A nanobody against lipoate--protein ligase

A phenylalanine on a strand of the target, lipoate--protein ligase from Candidatus Thorarchaeota, lay at the centre of this binding site, with all three CDR loops of a 122-residue nanobody gathered around it. The structures and binding effects described here, however plausible, were computed and not measured.

Target sequence: MELLKVRFMRESSYKIPDGKLVKVKLQVSVGQIENIKILGDFFLHPEEAIQNIEEALIGAPEDENIIETRISNTLAEMEASFIGATARDIAKTIMIAWEANDL

Starting nanobody: QWQLVESGGGLVQAGGSLRLSCTASGFTFSLYVMGWYRQTAGNEREWVAFIADDGDTIYADSVKGRFTISRDNAKNTVYLQMNSLKPEDTAVYYCAAARTSPDRPPGRFQYWGQGTPVTVSS

The two are predicted to dock like this:
């Protein structure tokens, strides 16, 4: 095993009240998002926008409002829409993942 | 074999109403997000409205307050009630279906109907 290639993925799940499940896989380095994967049983149209959202979050600090704003801006740029989740819900799920494995 | 069959399109005066229906078969309807798209000549399809498997809805800004999407899982049918129609609503309307999963990226539309034309005259 090459330890330099093994990176700790932080993970979270958030069940939106009366909504869908959001999952996040997160790598953080130097107080910034290094890598992120957004999953769940919600819908995003067009589906390609998920990659643009993930890319727009690279380098984001641990700040829920900044993260939400980056998501919302990308949705607007792509003319994309969620069903069963909101940009706030995704940002909240990211914050949960950020805090999950401080130990 | 899956099938999506739209109906209810036609010619209507501006300010009028139409109700589109889409009946599905060959897949478990209740597990799918259903949607309506529309396409005008020379343009890409644009989304109109989606209804999730749990009944949550979302609308394009251009139709909010005028269109209502609904579903009847017992009849495997999704509806689009279109009120206060404008000439710019003239398009071919397509029904579409997508499945989601909690362990995958957000879903994409996999099944498409043949479309039903709607013409709104001034």
């Amino acid at each position: 095993m090459e330890l330099l290639k093994v990176r700790f993925m932080r993970e979270s799940s958030y069940k939106i009240p009366d909504g869908k499940l959001v999952k996040v896989k997160l790598q953080v380095s130097v107080g910034q998002i290094e890598n992120i994967k957004i999953l769940g049983d919600f819908f995003l149209h067009p589906e390609e926008a998920i990659q643009n959202i993930e890319e727009a979050l690279i380098g984001a600090p641990e700040d829920e409002n900044i993260i939400e704003t980056r998501i919302s801006n990308t949705l607007a740029e792509m003319e994309a829409s969620f069903i069963g989740a909101t940009a706030r819900d995704i940002a909240k799920t990211i914050m949960i993942a950020w805090e999950a494995n401080d130990l | 074999q899956w099938q999506l069959v739209e109906s209810g399109g036609g010619l209507v005066q501006a300010g009028g109403s139409l109700r589109l229906s889409c009946t599905a078969s060959g897949f478990t309807f209740s597990l799918y997000v259903m949607g309506w798209y529309r396409q005008t000549a020379g343009n890409e399809r644009e989304w109109v409205a989606f209804i999730a498997d749990d009944g949550d809805t979302i609308y394009a800004d251009s139709v909010k307050g005028r269109f209502t999407i609904s579903r009847d899982n017992a009849k495997n049918t999704v509806y689009l009630q279109m009120n206060s129609l404008k000439p710019e609503d003239t398009a071919v309307y397509y029904c579409a279906a997508a499945r989601t999963s909690p362990d995958r990226p957000p879903g994409r539309f996999q099944y498409w109907g043949q479309g039903t034309p709607v013409t709104v005259s001034s």

Residues are numbered sequentially along each chain, not by an antibody scheme. At the start, target F43 was surrounded by binder V33 in CDR1, F50 in CDR2, and A98, T100 and F109 in CDR3. Binder Y37, W47 and F50 met target H45. CDR3 ran along the target from L39 to L44 and reached the helical residues E47 and I50. Binder D53 and D54 formed salt bridges with target K20, as did binder D103 with target K23. Each variant was built on the best design so far, the incumbent, and compared with it.

The P102→E + R108→Q variant was predicted to lose affinity for the target. In CDR3, P102 had rested against target D41 and R108 against target E47. The variant could not be placed with confidence, so its contacts were unknown. Adding a negative charge and removing a positive one beside these acidic residues may have been unfavorable. The starting design remained the incumbent.

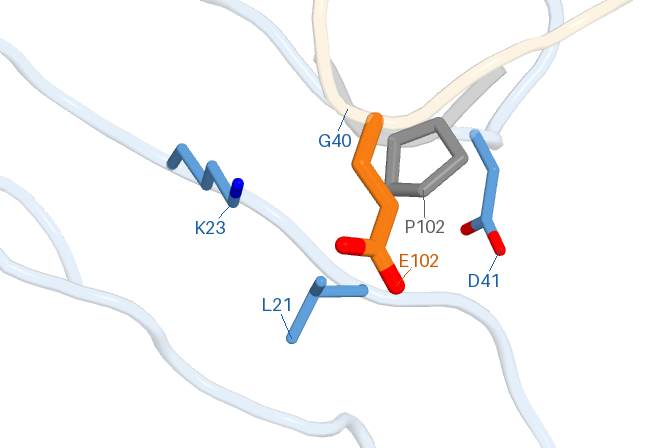
P102→E beside target L21, K23, G40 and D41, with the old side chain gray, the new one orange and target residues blue. These views use one predicted model apiece and draw its polar contacts as dashes; the discussion ignores those that don't recur across predictions.

When T100→Y was put into the binder, predicted affinity fell. This CDR3 threonine had hydrogen-bonded to the backbone of target D41 while lying against D41 and F43. No reliable complex emerged with tyrosine, whose large ring probably could not fit the same space or put its hydroxyl in the same place.

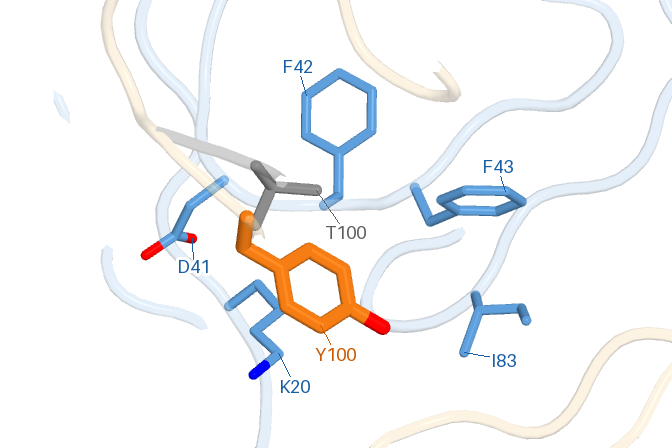
T100→Y among target K20, D41, F42, F43 and I83.

Following D54→N + R104→Q, computed affinity increased greatly relative to the incumbent. In CDR2, N54 gave up the salt bridge to target K20 and found no stable partner. In CDR3, Q104 kept the arginine's hydrogen bond to target G40, which joined backbone to backbone. Binder Y37 also lost its hydrogen bond to target H45, and binder F50 its contact with target I83. These contacts did not explain the gain, and neither substitution could be credited alone. Both were carried forward.

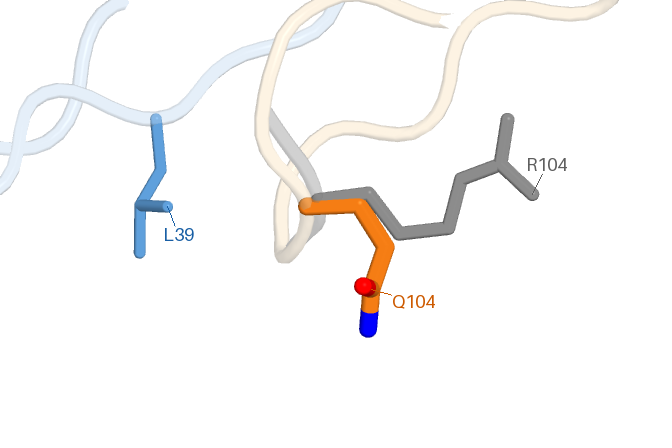
R104→Q beside target L39.

The Q104→A + P106→S variant lost much of its modelled affinity. A104 only grazed target G40, without the backbone bond. Further along CDR3, P106 had nestled against target F42, L44 and I50, whereas serine hydrogen-bonded to target E47. Binder P105 gained contact with target F42, and binder G107 a backbone bond to target L44. These additions apparently did not make up for the vacated hydrophobic patch and the lost bond.

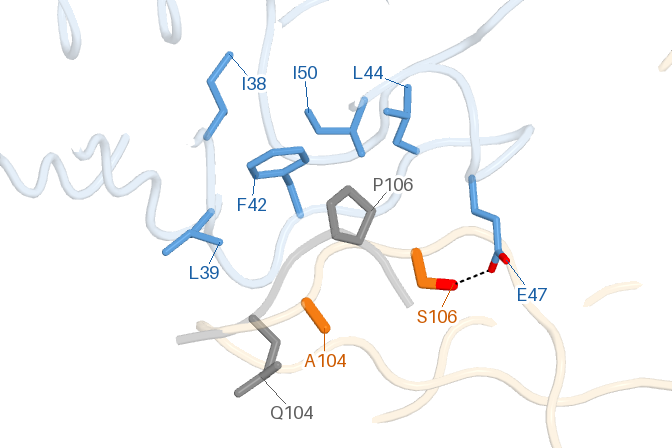
Q104→A + P106→S with target I38, L39, F42, L44, E47 and I50.

With I58→E + D103→E in the binder, predicted affinity fell sharply. E58 in CDR2 still lay against target I83, and E103 in CDR3 kept the salt bridge to target K23 while also packing against it. New contacts even appeared elsewhere, including a backbone bond from binder G107 to target F42. One possible cost was placing a carboxylate against hydrophobic I83, though the longer acid at 103 may also have mattered.

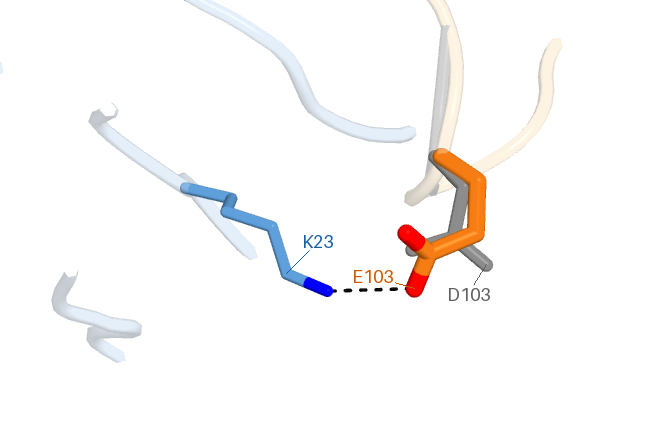
D103→E beside target K23.

After S101→D, computed affinity was maintained at about the incumbent's level. Serine and aspartate alike only brushed target G40 and D41, suggesting that this CDR3 side chain contributed little to the interface. The incumbent stayed as it was.

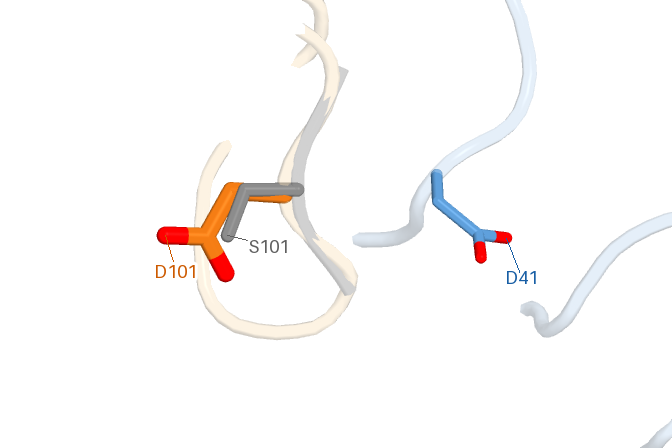
S101→D beside target D41.

The P102→H + G107→K variant was predicted to lose a great deal of affinity. In the incumbent, P102 lay on target D41 and made a backbone hydrogen bond with target G40, while G107 sat at the fringe of target E47. No trustworthy binding arrangement was found for the variant. Proline restricts a backbone and glycine permits unusual turns, so replacing both may have disturbed the shape of CDR3.

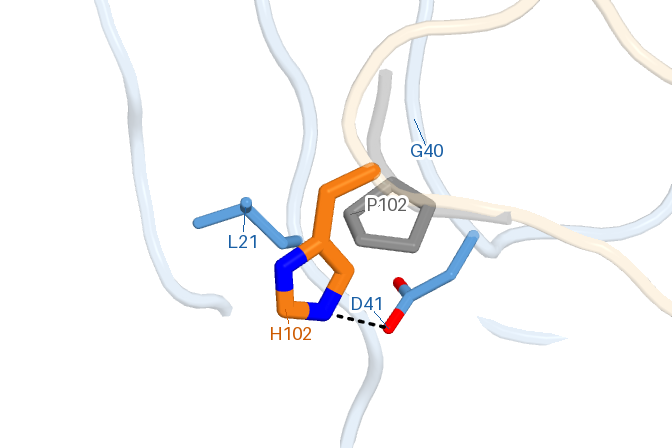
P102→H near target L21, G40 and D41.

When A98→S + R108→Y went into CDR3, modelled affinity dropped steeply. S98 made fuller contact with target F43 than alanine had, but brought a polar hydroxyl toward the aromatic ring. Y108 stayed against target E47 but could not form the salt bridge that arginine made in the incumbent. Either change could have been costly.

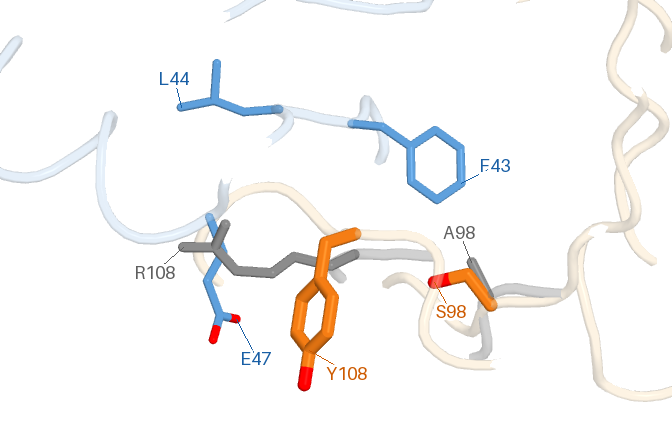
A98→S + R108→Y with target F43, L44 and E47, the old binder overlaid on the new pose.

Relative to the incumbent, predicted affinity decreased greatly following S101→N + P102→S. S101 had made only glancing contact, whereas P102 had supplied packing on target D41 and a backbone bond to target G40. The new complex was too uncertain to interpret. A loop loosened by losing proline was a reasonable explanation, although the asparagine could have contributed.

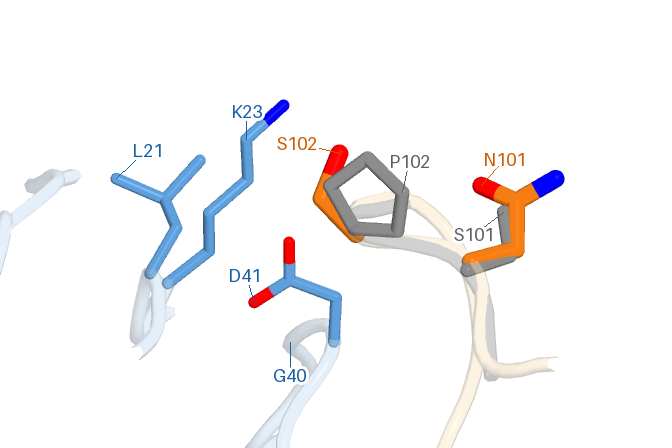
S101→N + P102→S near target L21, K23, G40 and D41.

The D56→N + P102→E variant suffered a large loss of computed affinity. In CDR2, residue 56 remained peripheral, skimming target I83 and now G84. E102 kept the backbone bond to target G40 and added contact with target L21, and binder W47 gained a hydrogen bond to target H45. However, the glutamate sat close to the like charge of target D41, and repulsion may have outweighed those additions.

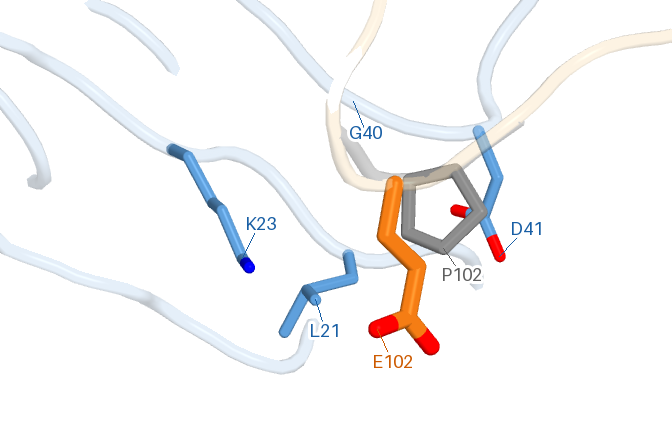
P102→E with target L21, K23, G40 and D41.

When P102→H was introduced alone, predicted affinity fell. Histidine preserved the backbone bond to target G40 and the packing on target D41, and it added a hydrogen bond to D41 and contact with target L21. A loss despite these extra contacts suggested that proline's value lay in how it shaped the loop.

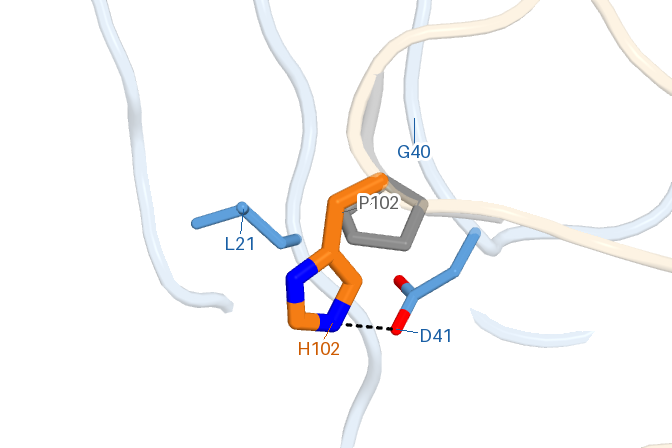
P102→H with target L21, G40 and D41.

Modelled affinity increased over the incumbent's following D56→G + S101→D. Before and after, binder residue 56 only skirted target I83, and residue 101 target G40 and D41, so the contacts offered no explanation. Because S101→D alone had made little difference to the same incumbent, the gain pointed to D56→G, by itself or in combination. Glycine may have eased a turn in CDR2. Both substitutions entered the new incumbent.

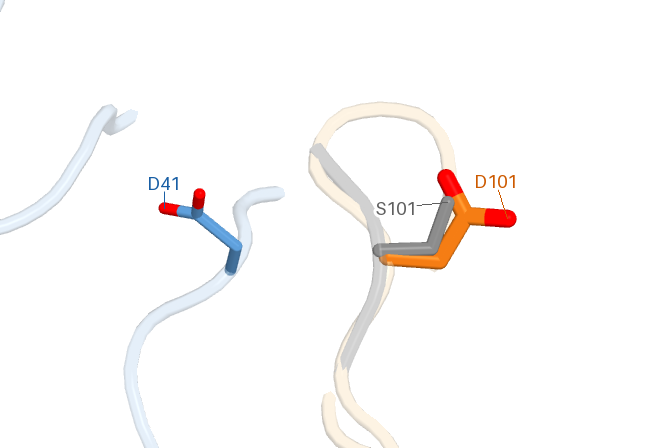
S101→D next to target D41.

The V33→K + G56→Q variant was predicted to bind far more weakly. K33 in CDR1 still met target F43, but put a charged group where a compact hydrophobic one had been. Q56 hydrogen-bonded to target K20, while binder D53 lost its salt bridge to that lysine. Packing shifted too: binder F50 left target H45 and binder A52 left target I83, while other binder residues gained contact with target F43 and I83. Either substitution might have driven this rearrangement.

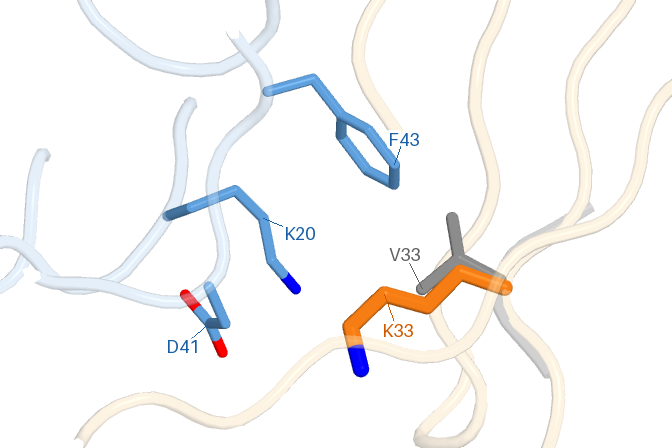
V33→K with target K20, D41 and F43, the old binder overlaid on the new pose.

Once V33→M + D103→W were put into the binder, computed affinity fell a long way. Methionine reached both F43 and I83 of the target. Binder F50 and F109 lost contact with F43 as A98 and T100 gained it, perhaps because the longer side chain crowded the pocket. Tryptophan lay against target K23 but had no charge to replace the aspartate's salt bridge.

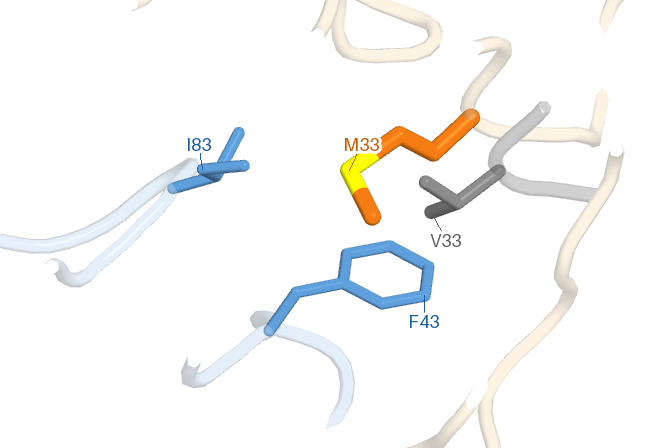
V33→M beside target F43 and I83.

Following V33→L + P102→E, predicted affinity decreased to far below the incumbent's. Leucine retained contact with target F43, and at target I83 binder F50 came into contact while A52 withdrew. E102 again kept the backbone bond to target G40 and reached target L21, with its charge near target D41. Repulsion and the missing proline were plausible causes, but leucine's share was unresolved.

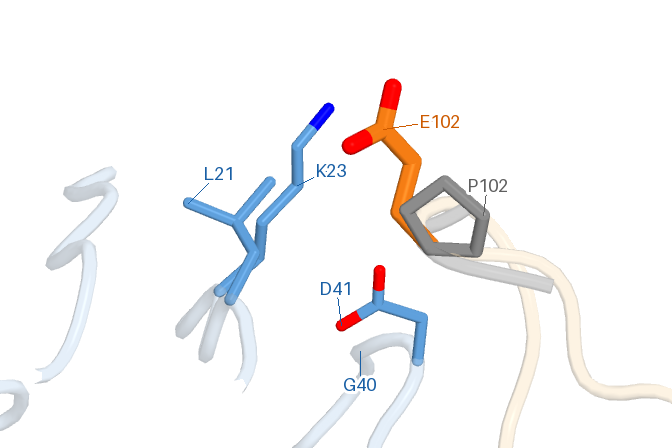
P102→E among target L21, K23, G40 and D41.

The A52→D variant gained modelled affinity for the target. This CDR2 residue lay against target I83 both as alanine and as aspartate, so the contacts did not account for the improvement. The added negative charge might have complemented nearby target K20, although no salt bridge between them was seen. The substitution was carried forward.

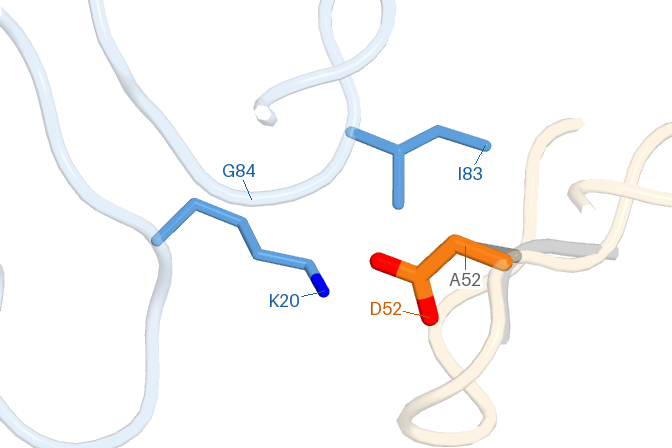
A52→D near target K20, I83 and G84.

When V33→L + T100→V were placed in the binder, predicted affinity fell. L33 still lay on target F43. V100, similar in shape to threonine, kept the packing on target D41 but lacked a hydroxyl, and the hydrogen bond to that residue's backbone disappeared. The lost bond was a likely cost, though the bulkier leucine may have added to it.

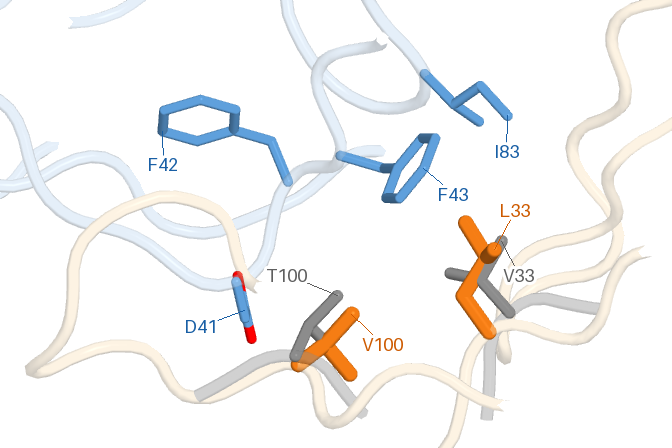
V33→L + T100→V with target D41, F42, F43 and I83.

The best design overall carried A52→D + D54→N + D56→G + S101→D + R104→Q. It was predicted to bind far better than the starting nanobody, and its interface was modelled with confidence.

Final nanobody: QWQLVESGGGLVQAGGSLRLSCTASGFTFSLYVMGWYRQTAGNEREWVAFIDDNGGTIYADSVKGRFTISRDNAKNTVYLQMNSLKPEDTAVYYCAAARTDPDQPPGRFQYWGQGTPVTVSS

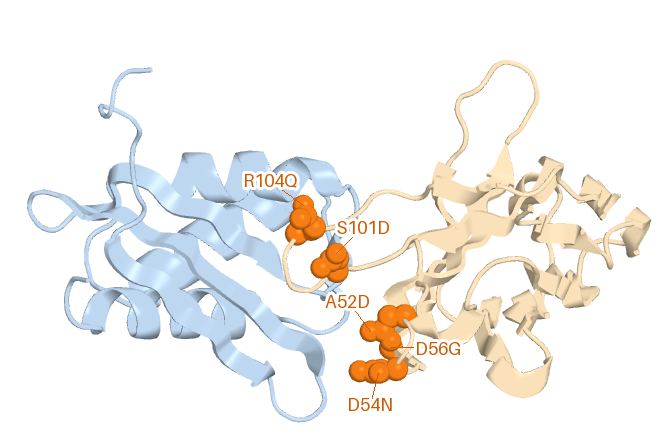
The whole final complex, with the target pale blue, the binder pale orange and side chains that differ from the start as orange spheres.

The predictions favored a binder with a hydrophobic centre: V33, F50 and F109 around target F43, W47 and F50 against target H45, and I58 against target S81 and I83. In CDR3, P105 covered target L39, and P106 covered target F42, L44 and I50. That loop was fastened by backbone bonds from P102 and Q104 to target G40, and by the small, polar T100 bonding to the backbone of target D41. Complementary charges lay around the edge, with binder D53 at target K20, binder D103 at target K23 and binder R108 beside target E47. Aspartate was preferred to alanine at binder position 52, and glycine appeared to suit 56, while N54 and Q104 were supported only as a pair.

The clearest things to avoid, by these predictions, were replacing binder P102 and putting a bulky ring at position 100. Paired substitutions also argued, less directly, against larger side chains at 33, an acid at 58, a polar residue at 106, and giving up the hydroxyl at 100 or the charges at 103 and 108. Extra contacts alone were a poor guide, and the favored designs kept compact packing around target F43 and the prolines of CDR3.